# Edits to a minibinder against a bacterial GAF sensor protein

The binder covered a surface of a bacterial GAF sensor protein formed by an acidic loop near the N-terminus, the exposed face of a helix, and the acidic loop following that helix. Every structure and binding outcome described here was computed, and none was measured.

Target sequence: MAEDLYIDNGSKEEKYRALLPQIKSLVSGEDDLIANLANVSAALKETFRFFWVGFYLAKGDELVLGPFQGPIACTRIRKGRGVCGTAWERKETLVVPDVDAFPGHIACSSLSRSEIVVPLKREDTVWGVLDIDSERTDSFDETDARFLEEIGFLL

Starting binder, 90 residues: NKNRPRKLLTDAELRRKVLAIVRAIRAKQYELAAALAQDFVDNVEFTPATAGHHVLFRRVVQLYDRRQAGTISPEKHERLVNRGADVALQ

The predicted pose of the binder on its target:
């Protein structure tokens, strides 16, 4: 059963600023992690029309596919491998303008050209990553990193 | 009733409606809080300023309905609805 989401028609920053309070509202009324990850994935997809947006959850030395929106995806990614595994290992957001130039890139889809991965942290522990792919190079910048880190903090 | 025009609120009107709902929640007047939240959702225009409140207050109504149906414990209902009240004040 779908619910309404307000989408600002302005700049990337304006879209994030309108979206963030709505995500805060969504997660405040629900304490199930999977439900919240599913809704955040849907909200980001609806707002920005990302090619792929979703979560991977840390289980042992692997990231395992969680809720997402977009085409089918890799189900497991080792720590330190690809953009997601590297973001997990380094505990830092990676903004990748061109995935073909990223050493050790794991190509789950040939259509992906740029990517941003945000580690999800509880204190000094990464419990998962938020991963977003675009079919265009240079789709992500520091505005995405800043707001997506803020969204990750709510989870 | 979805065909009825919704009201554009001034900032002061919005704050007054939000505070009324929050006060009802804090006072544990959950039936009143749900009624006020439903009135907001039905009658207040969906705008950039109210979009977050629409989500919050739909949850206030939904959580109360679940409590009345016995599909959420009273303790969990109170925790989540008060968390929503905290968010509404930000």
């Amino acid at each position: 059963m779908a619910e309404d989401l307000y989408i600002d028609n302005g700049s990337k920053e304006e879209k994030y600023r309108a979206l963030l309070p709505q995500i805060k509202s969504l997660v405040s009324g629900e304490d199930d992690l999977i439900a919240n990850l599913a809704n955040v994935s849907a909200a980001l997809k609806e707002t920005f029309r990302f090619f792929w947006v979703g979560f991977y959850l840390a289980k042992g030395d692997e990231l395992v596919l969680g809720p997402f929106q977009g085409p089918i995806a890799c189900t497991r990614i080792r720590k330190g491998r690809g953009v997601c595994g590297t973001a997990w290992e380094r505990k830092e957001t990676l903004v990748v303008p061109d995935v073909d130039a990223f050493p050790g890139h794991i190509a789950c889809s040939s259509l992906s050209r740029s990517e941003i991965v945000v580690p999800l942290k509880r204190e000094d522990t990464v419990w998962g990553v938020l991963d977003i792919d675009s079919e265009r190079t240079d789709s992500f910048d520091e505005t995405d990193a800043r707001f997506l880190e803020e969204i990750g903090f709510l989870l | 009733n979805k065909n009825r025009p919704r009201k554009l609120l001034t900032d002061a009107e919005l704050r007054r409606k939000v505070l009324a709902i929050v006060r009802a929640i804090r006072a544990k007047q959950y039936e009143l809080a749900a009624a006020l939240a439903q009135d907001f959702v039905d009658n207040v225009e969906f705008t950039p300023a109210t979009a977050g409140h629409h989500v919050l207050f739909r949850r206030v109504v939904q959580l109360y309905d679940r409590r009345q149906a016995g599909t959420i414990s009273p303790e969990k209902h109170e925790r989540l609805v008060n968390r929503g009240a905290d968010v509404a004040l930000q």

The binder's third helix and the loop before it lay against target Glu3 to Tyr6 and Gln22 to Gly29, while its fourth helix spanned target Lys24 to Asp31. A script chose the edits, all of them in the binder. Each variant was built from and compared with the baseline, the best design up to that point.

## 1. F46Y and R83E

Binder Phe46, in the loop, rested against target Asp4, Leu5 and Tyr6. Arg83, in helix 4, touched target Ser28 and hydrogen-bonded to the backbone of Val27 and Ser28. The calculation strongly disfavored this variant, and the baseline was kept. No reliable binding pose emerged. Glutamate cannot donate hydrogen bonds to backbone carbonyls and may be repelled by target Asp31, although the tyrosine could also have contributed.

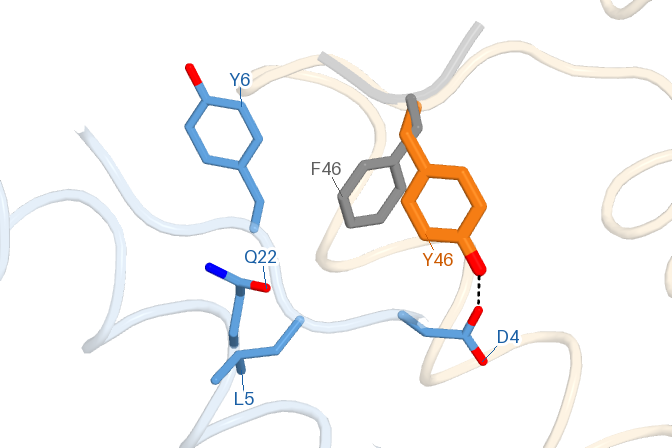
F46Y near target Asp4, Leu5 and Tyr6, with the old side chain gray, the new one orange and target residues blue. These views use one predicted model apiece and draw its polar contacts as dashes; only those that persist from model to model count as bonds in the text.

## 2. K76N and L80H

In helix 4, Lys76 formed a salt bridge with target Asp31, and Leu80 lay against target Gly29. Predicted affinity fell sharply, so both edits were dropped. The binder could not be placed with confidence. Losing a positive charge beside an acidic loop, or putting a polar ring against the glycine, might account for this.

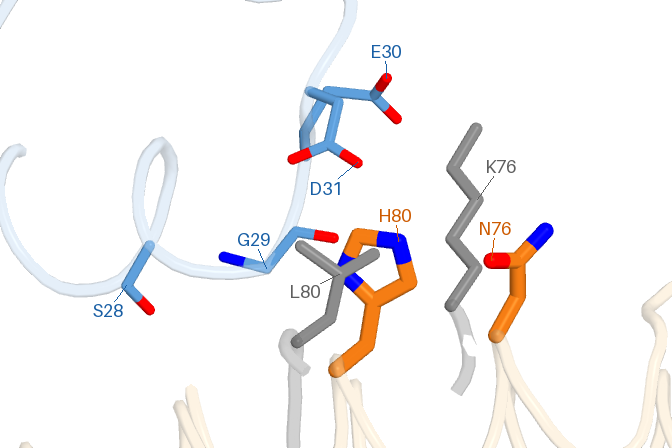
L80H and K76N near target Ser28, Gly29, Glu30 and Asp31.

## 3. F46M and V55F

Phe46 contacted target Asp4 to Tyr6, while Val55, in helix 3, sat against target Ser25 and Leu26. This variant was predicted to bind more weakly and was set aside. Its pose was uncertain. A phenyl ring may be too bulky where valine fitted between the helices, but the edits were not separated.

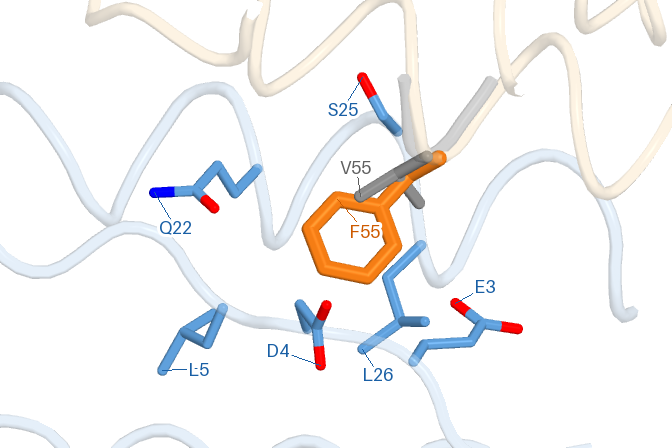
V55F near target Gln22, Ser25 and Leu26.

## 4. L56R and R58I

Both positions lie in helix 3. Leu56 touched target Ser25, and Arg58 made a salt bridge with target Glu3 and a hydrogen bond to the Asp4 backbone. The pair was heavily disfavored by the calculation, leaving the baseline unchanged. No dependable complex was modelled. Isoleucine can make neither of arginine's polar interactions, and a new charge at 56 may have suited the close helix contact poorly.

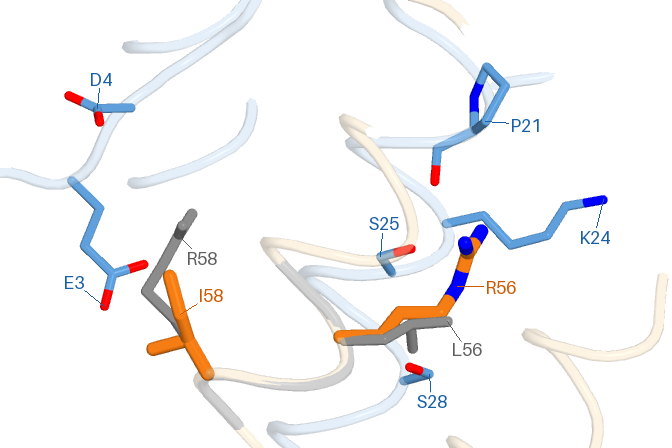
R58I and L56R near target Glu3, Asp4 and Ser25, with the variant laid onto the earlier design's pose.

## 5. F46I and R59P

Phe46 lay against the target's N-terminal loop. Arg59, in helix 3, paired with target Glu3 and touched Gly29. Predicted affinity fell steeply, and neither edit was retained. The model gave no trustworthy pose. Proline removes the charge and tends to break a helix, making it a plausible cause, though isoleucine's share is unknown.

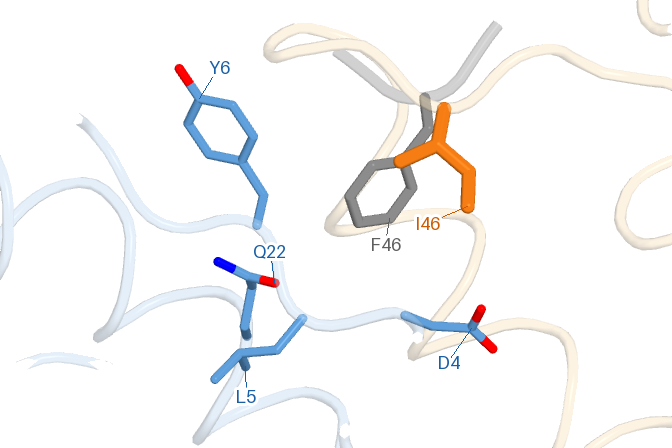
F46I near target Asp4, Leu5 and Tyr6.

## 6. A51L and L80A

Ala51, early in helix 3, nestled against target Tyr6 and Gln22, and Leu80 covered target Gly29. The calculation disfavored the variant, so the starting design remained the baseline. The binding arrangement was unresolved. Leucine may have crowded a space suited to a methyl group, while alanine at 80 may have left a gap.

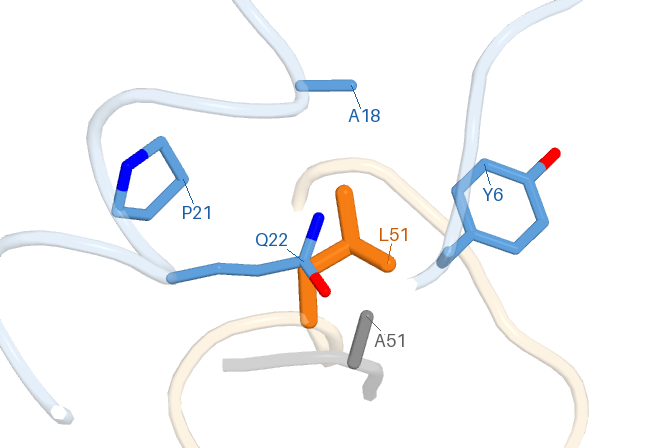
A51L near target Tyr6, Pro21 and Gln22.

## 7. F46M and T47D

In the binder's loop, Phe46 contacted target Asp4, Leu5 and Tyr6, whereas Thr47 only grazed Tyr6. This variant was predicted to bind much more tightly and became the baseline.

Met46 kept contact with Asp4 and Tyr6 but not Leu5, and Asp47 still only brushed Tyr6. Elsewhere, binder Val87 and Gln90 lost their contacts with target Lys24. These changes do not explain the gain. Flexible methionine may have settled better against the target, or aspartate may have steadied the loop. F46M had also appeared in the disfavored variant 3, which casts suspicion on V55F there but does not establish which edit helped here.

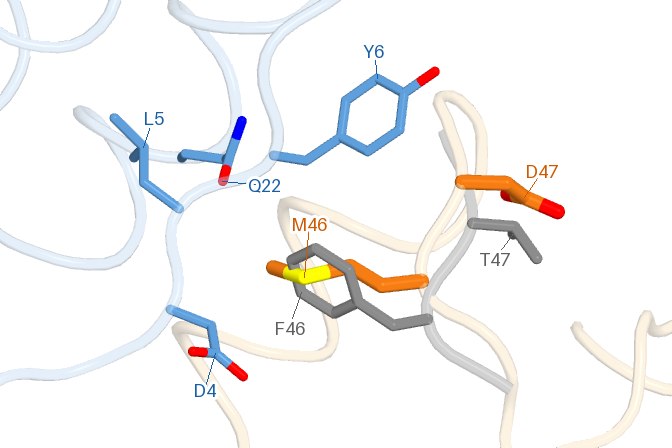
F46M and T47D near target Asp4, Leu5 and Tyr6.

## 8. R58M and L80M

In the new baseline, Arg58 still engaged target Glu3 and the Asp4 backbone, while Leu80 only skimmed target Ser28, Gly29 and Asp31. A large fall in predicted affinity followed, and the edits were discarded. No pose could be assigned reliably. Methionine has much of arginine's reach without its charge, so the missing partner for Glu3 is a reasonable, unproven explanation.

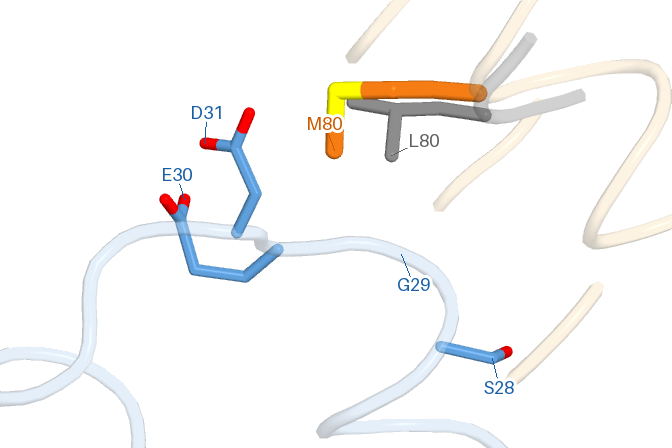
L80M near target Ser28, Gly29 and Asp31.

## 9. A51Y and L56H

Ala51 sat against target Tyr6 and Gln22, and Leu56 against target Ser25. The variant was predicted to bind far more weakly, and the baseline stood. Its placement on the target was doubtful. Both edits put rings where the helices approach closely, and tyrosine in particular may not have fitted the space alanine occupied.

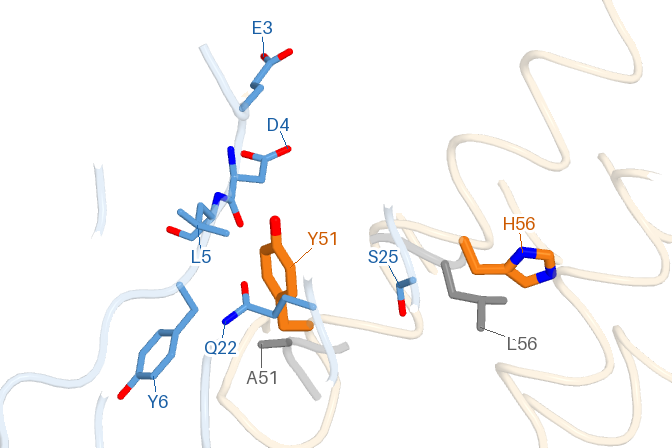
A51Y and L56H near target Tyr6, Gln22 and Ser25.

## 10. L63V and R83A

Leu63, in helix 3, had only glancing contact with target Gly29. Arg83 touched target Ser28, hydrogen-bonded to the Val27 and Ser28 backbone, and in this baseline also formed a salt bridge with Asp31. The calculation strongly disfavored the pair, which was not carried forward. No convincing pose was found. Alanine cannot supply arginine's polar interactions at the end of the target helix, though valine, a poorer helix former than leucine, may also have mattered.

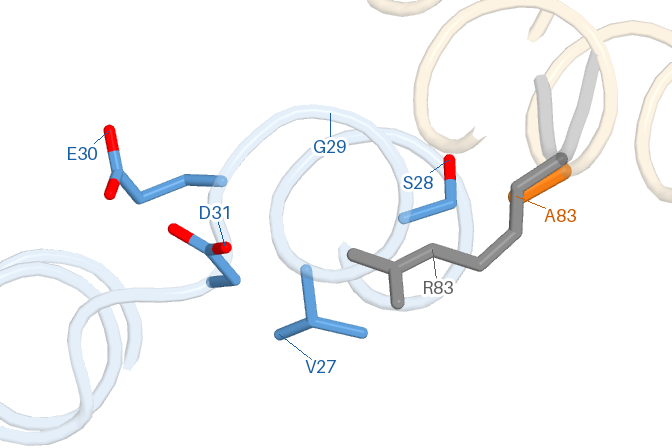
R83A near target Val27, Ser28 and Asp31.

## 11. D47H and V55I

Asp47 lightly touched target Tyr6, and Val55 fitted against target Gln22, Ser25 and Leu26. Predicted affinity fell substantially, so the baseline was retained. Both new residues kept their predecessors' contacts, while binder Arg58 lost its hydrogen bond to the target Asp4 backbone. So small a change explains little of the fall. Isoleucine's extra carbon may have strained the fit, or the loop may have preferred aspartate.

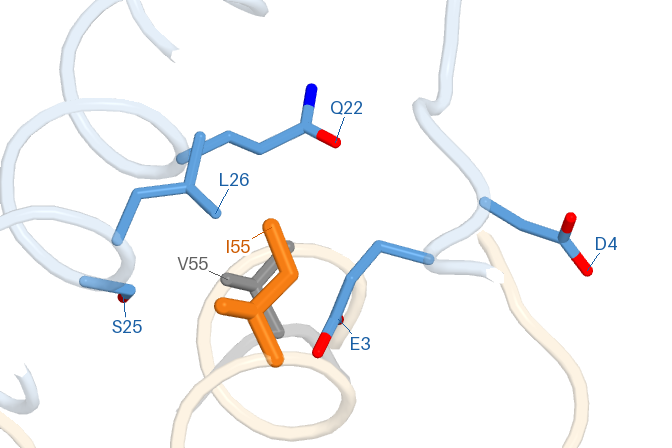
V55I near target Gln22, Ser25 and Leu26.

## 12. V55H and R58K

Val55 contacted target Gln22, Ser25 and Leu26, and Arg58 engaged target Glu3 and Asp4. This variant was predicted to bind more weakly and was not adopted.

His55 hydrogen-bonded to Gln22 and still touched Leu26, but lost Ser25. Lys58 touched Glu3 without the salt bridge or the hydrogen bond to Asp4. In helix 4, the salt bridge to target Asp31 passed from Arg83 to Lys76, Leu80 met Asp31, and Val87 regained target Lys24. These gains apparently did not offset the losses, suggesting that positive charge alone may not replace arginine's reach and geometry at 58.

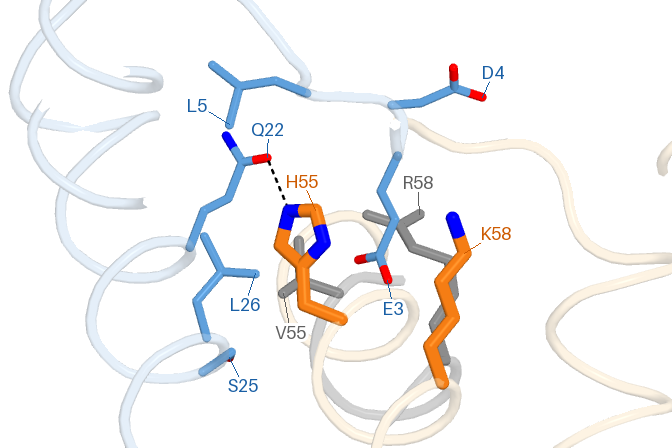
V55H and R58K near target Glu3, Gln22, Ser25 and Leu26.

## 13. A51L and L63V

Ala51 lay against target Tyr6 and Gln22, while Leu63 just reached target Gly29. Predicted affinity fell markedly, and the baseline did not change. The pose was again unreliable. Every variant that enlarged position 51 was disfavored, consistent with limited room there, but L63V had also featured in a disfavored variant.

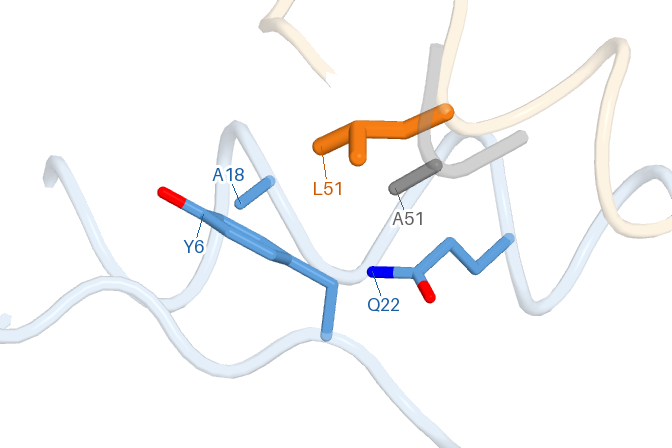
A51L near target Tyr6, Ala18 and Gln22.

## 14. E45V and H54V

Neither Glu45, in the loop, nor His54, in helix 3, had lasting contact with the target. Predicted affinity rose, and this variant became the baseline.

Neither valine engaged the target consistently, so direct contacts do not explain the result. The edits may have improved the binder's own packing, or removing glutamate may have eased repulsion from the acidic target. Binder Arg58 lost its hydrogen bond to the Asp4 backbone, suggesting that this bond was dispensable and was not by itself the problem in variant 11.

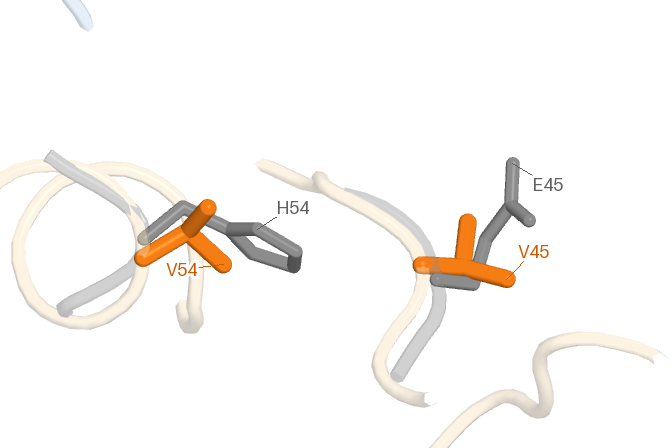
E45V and H54V, with no target residue close enough to be drawn.

## 15. K76A and R83F

Lys76 touched target Asp31, and Arg83 held the Val27 and Ser28 backbone while pairing with Asp31. The calculation disfavored this variant, and the baseline was kept. Ala76 no longer reached the target consistently. Phe83 still lay against Ser28 but made neither the hydrogen bonds nor the salt bridge, and binder Leu80 gained contact with Asp31. Nonpolar contact probably could not replace the positive charges at this acidic edge.

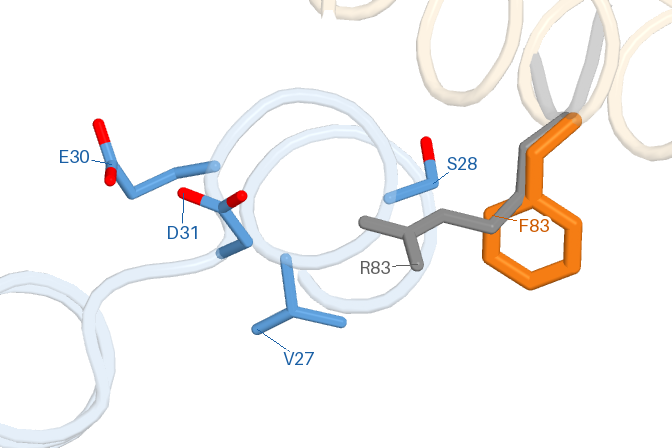
R83F near target Val27, Ser28 and Asp31.

## What this target wants from a binder

The best design was variant 14, carrying E45V, F46M, T47D and H54V. It had a confidently modelled interface and was predicted to bind much more tightly than the starting design.

Final sequence: NKNRPRKLLTDAELRRKVLAIVRAIRAKQYELAAALAQDFVDNVVMDPATAGHVVLFRRVVQLYDRRQAGTISPEKHERLVNRGADVALQ

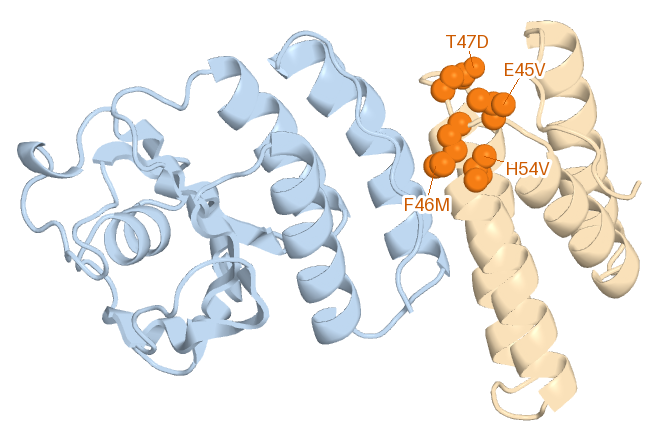
The whole final complex, with the target pale blue, the binder pale orange and side chains that differ from the start as orange spheres.

The predictions favored a compact, largely nonpolar center. Binder Met46, Pro48 and Ala51 surrounded target Tyr6, and Ala51 and Val55 met Gln22. Val55 also covered Ser25 and Leu26, Leu56 touched Ser25, and the Gly52 backbone hydrogen-bonded to Ser25. Further out, Val87 again rested against target Lys24.

At the acidic edges, the predictions favored long, positively charged side chains. Binder Arg58 and Arg59 formed salt bridges with target Glu3, supported by a hydrogen bond from Gln62. Arg79 and Arg83 paired with target Asp31, with Lys76 alongside, and Arg83 also hydrogen-bonded to the Val27 and Ser28 backbone.

Because edits came in pairs, the lessons for single positions remain inferences. The calculations argued against larger residues at 51 and 55, polar replacements for Leu56, proline within helix 3, and the loss of arginine at 58 or 83. They favored keeping that center and those charged edges intact while varying the loop at 45 to 47 and position 54, where the retained edits lay.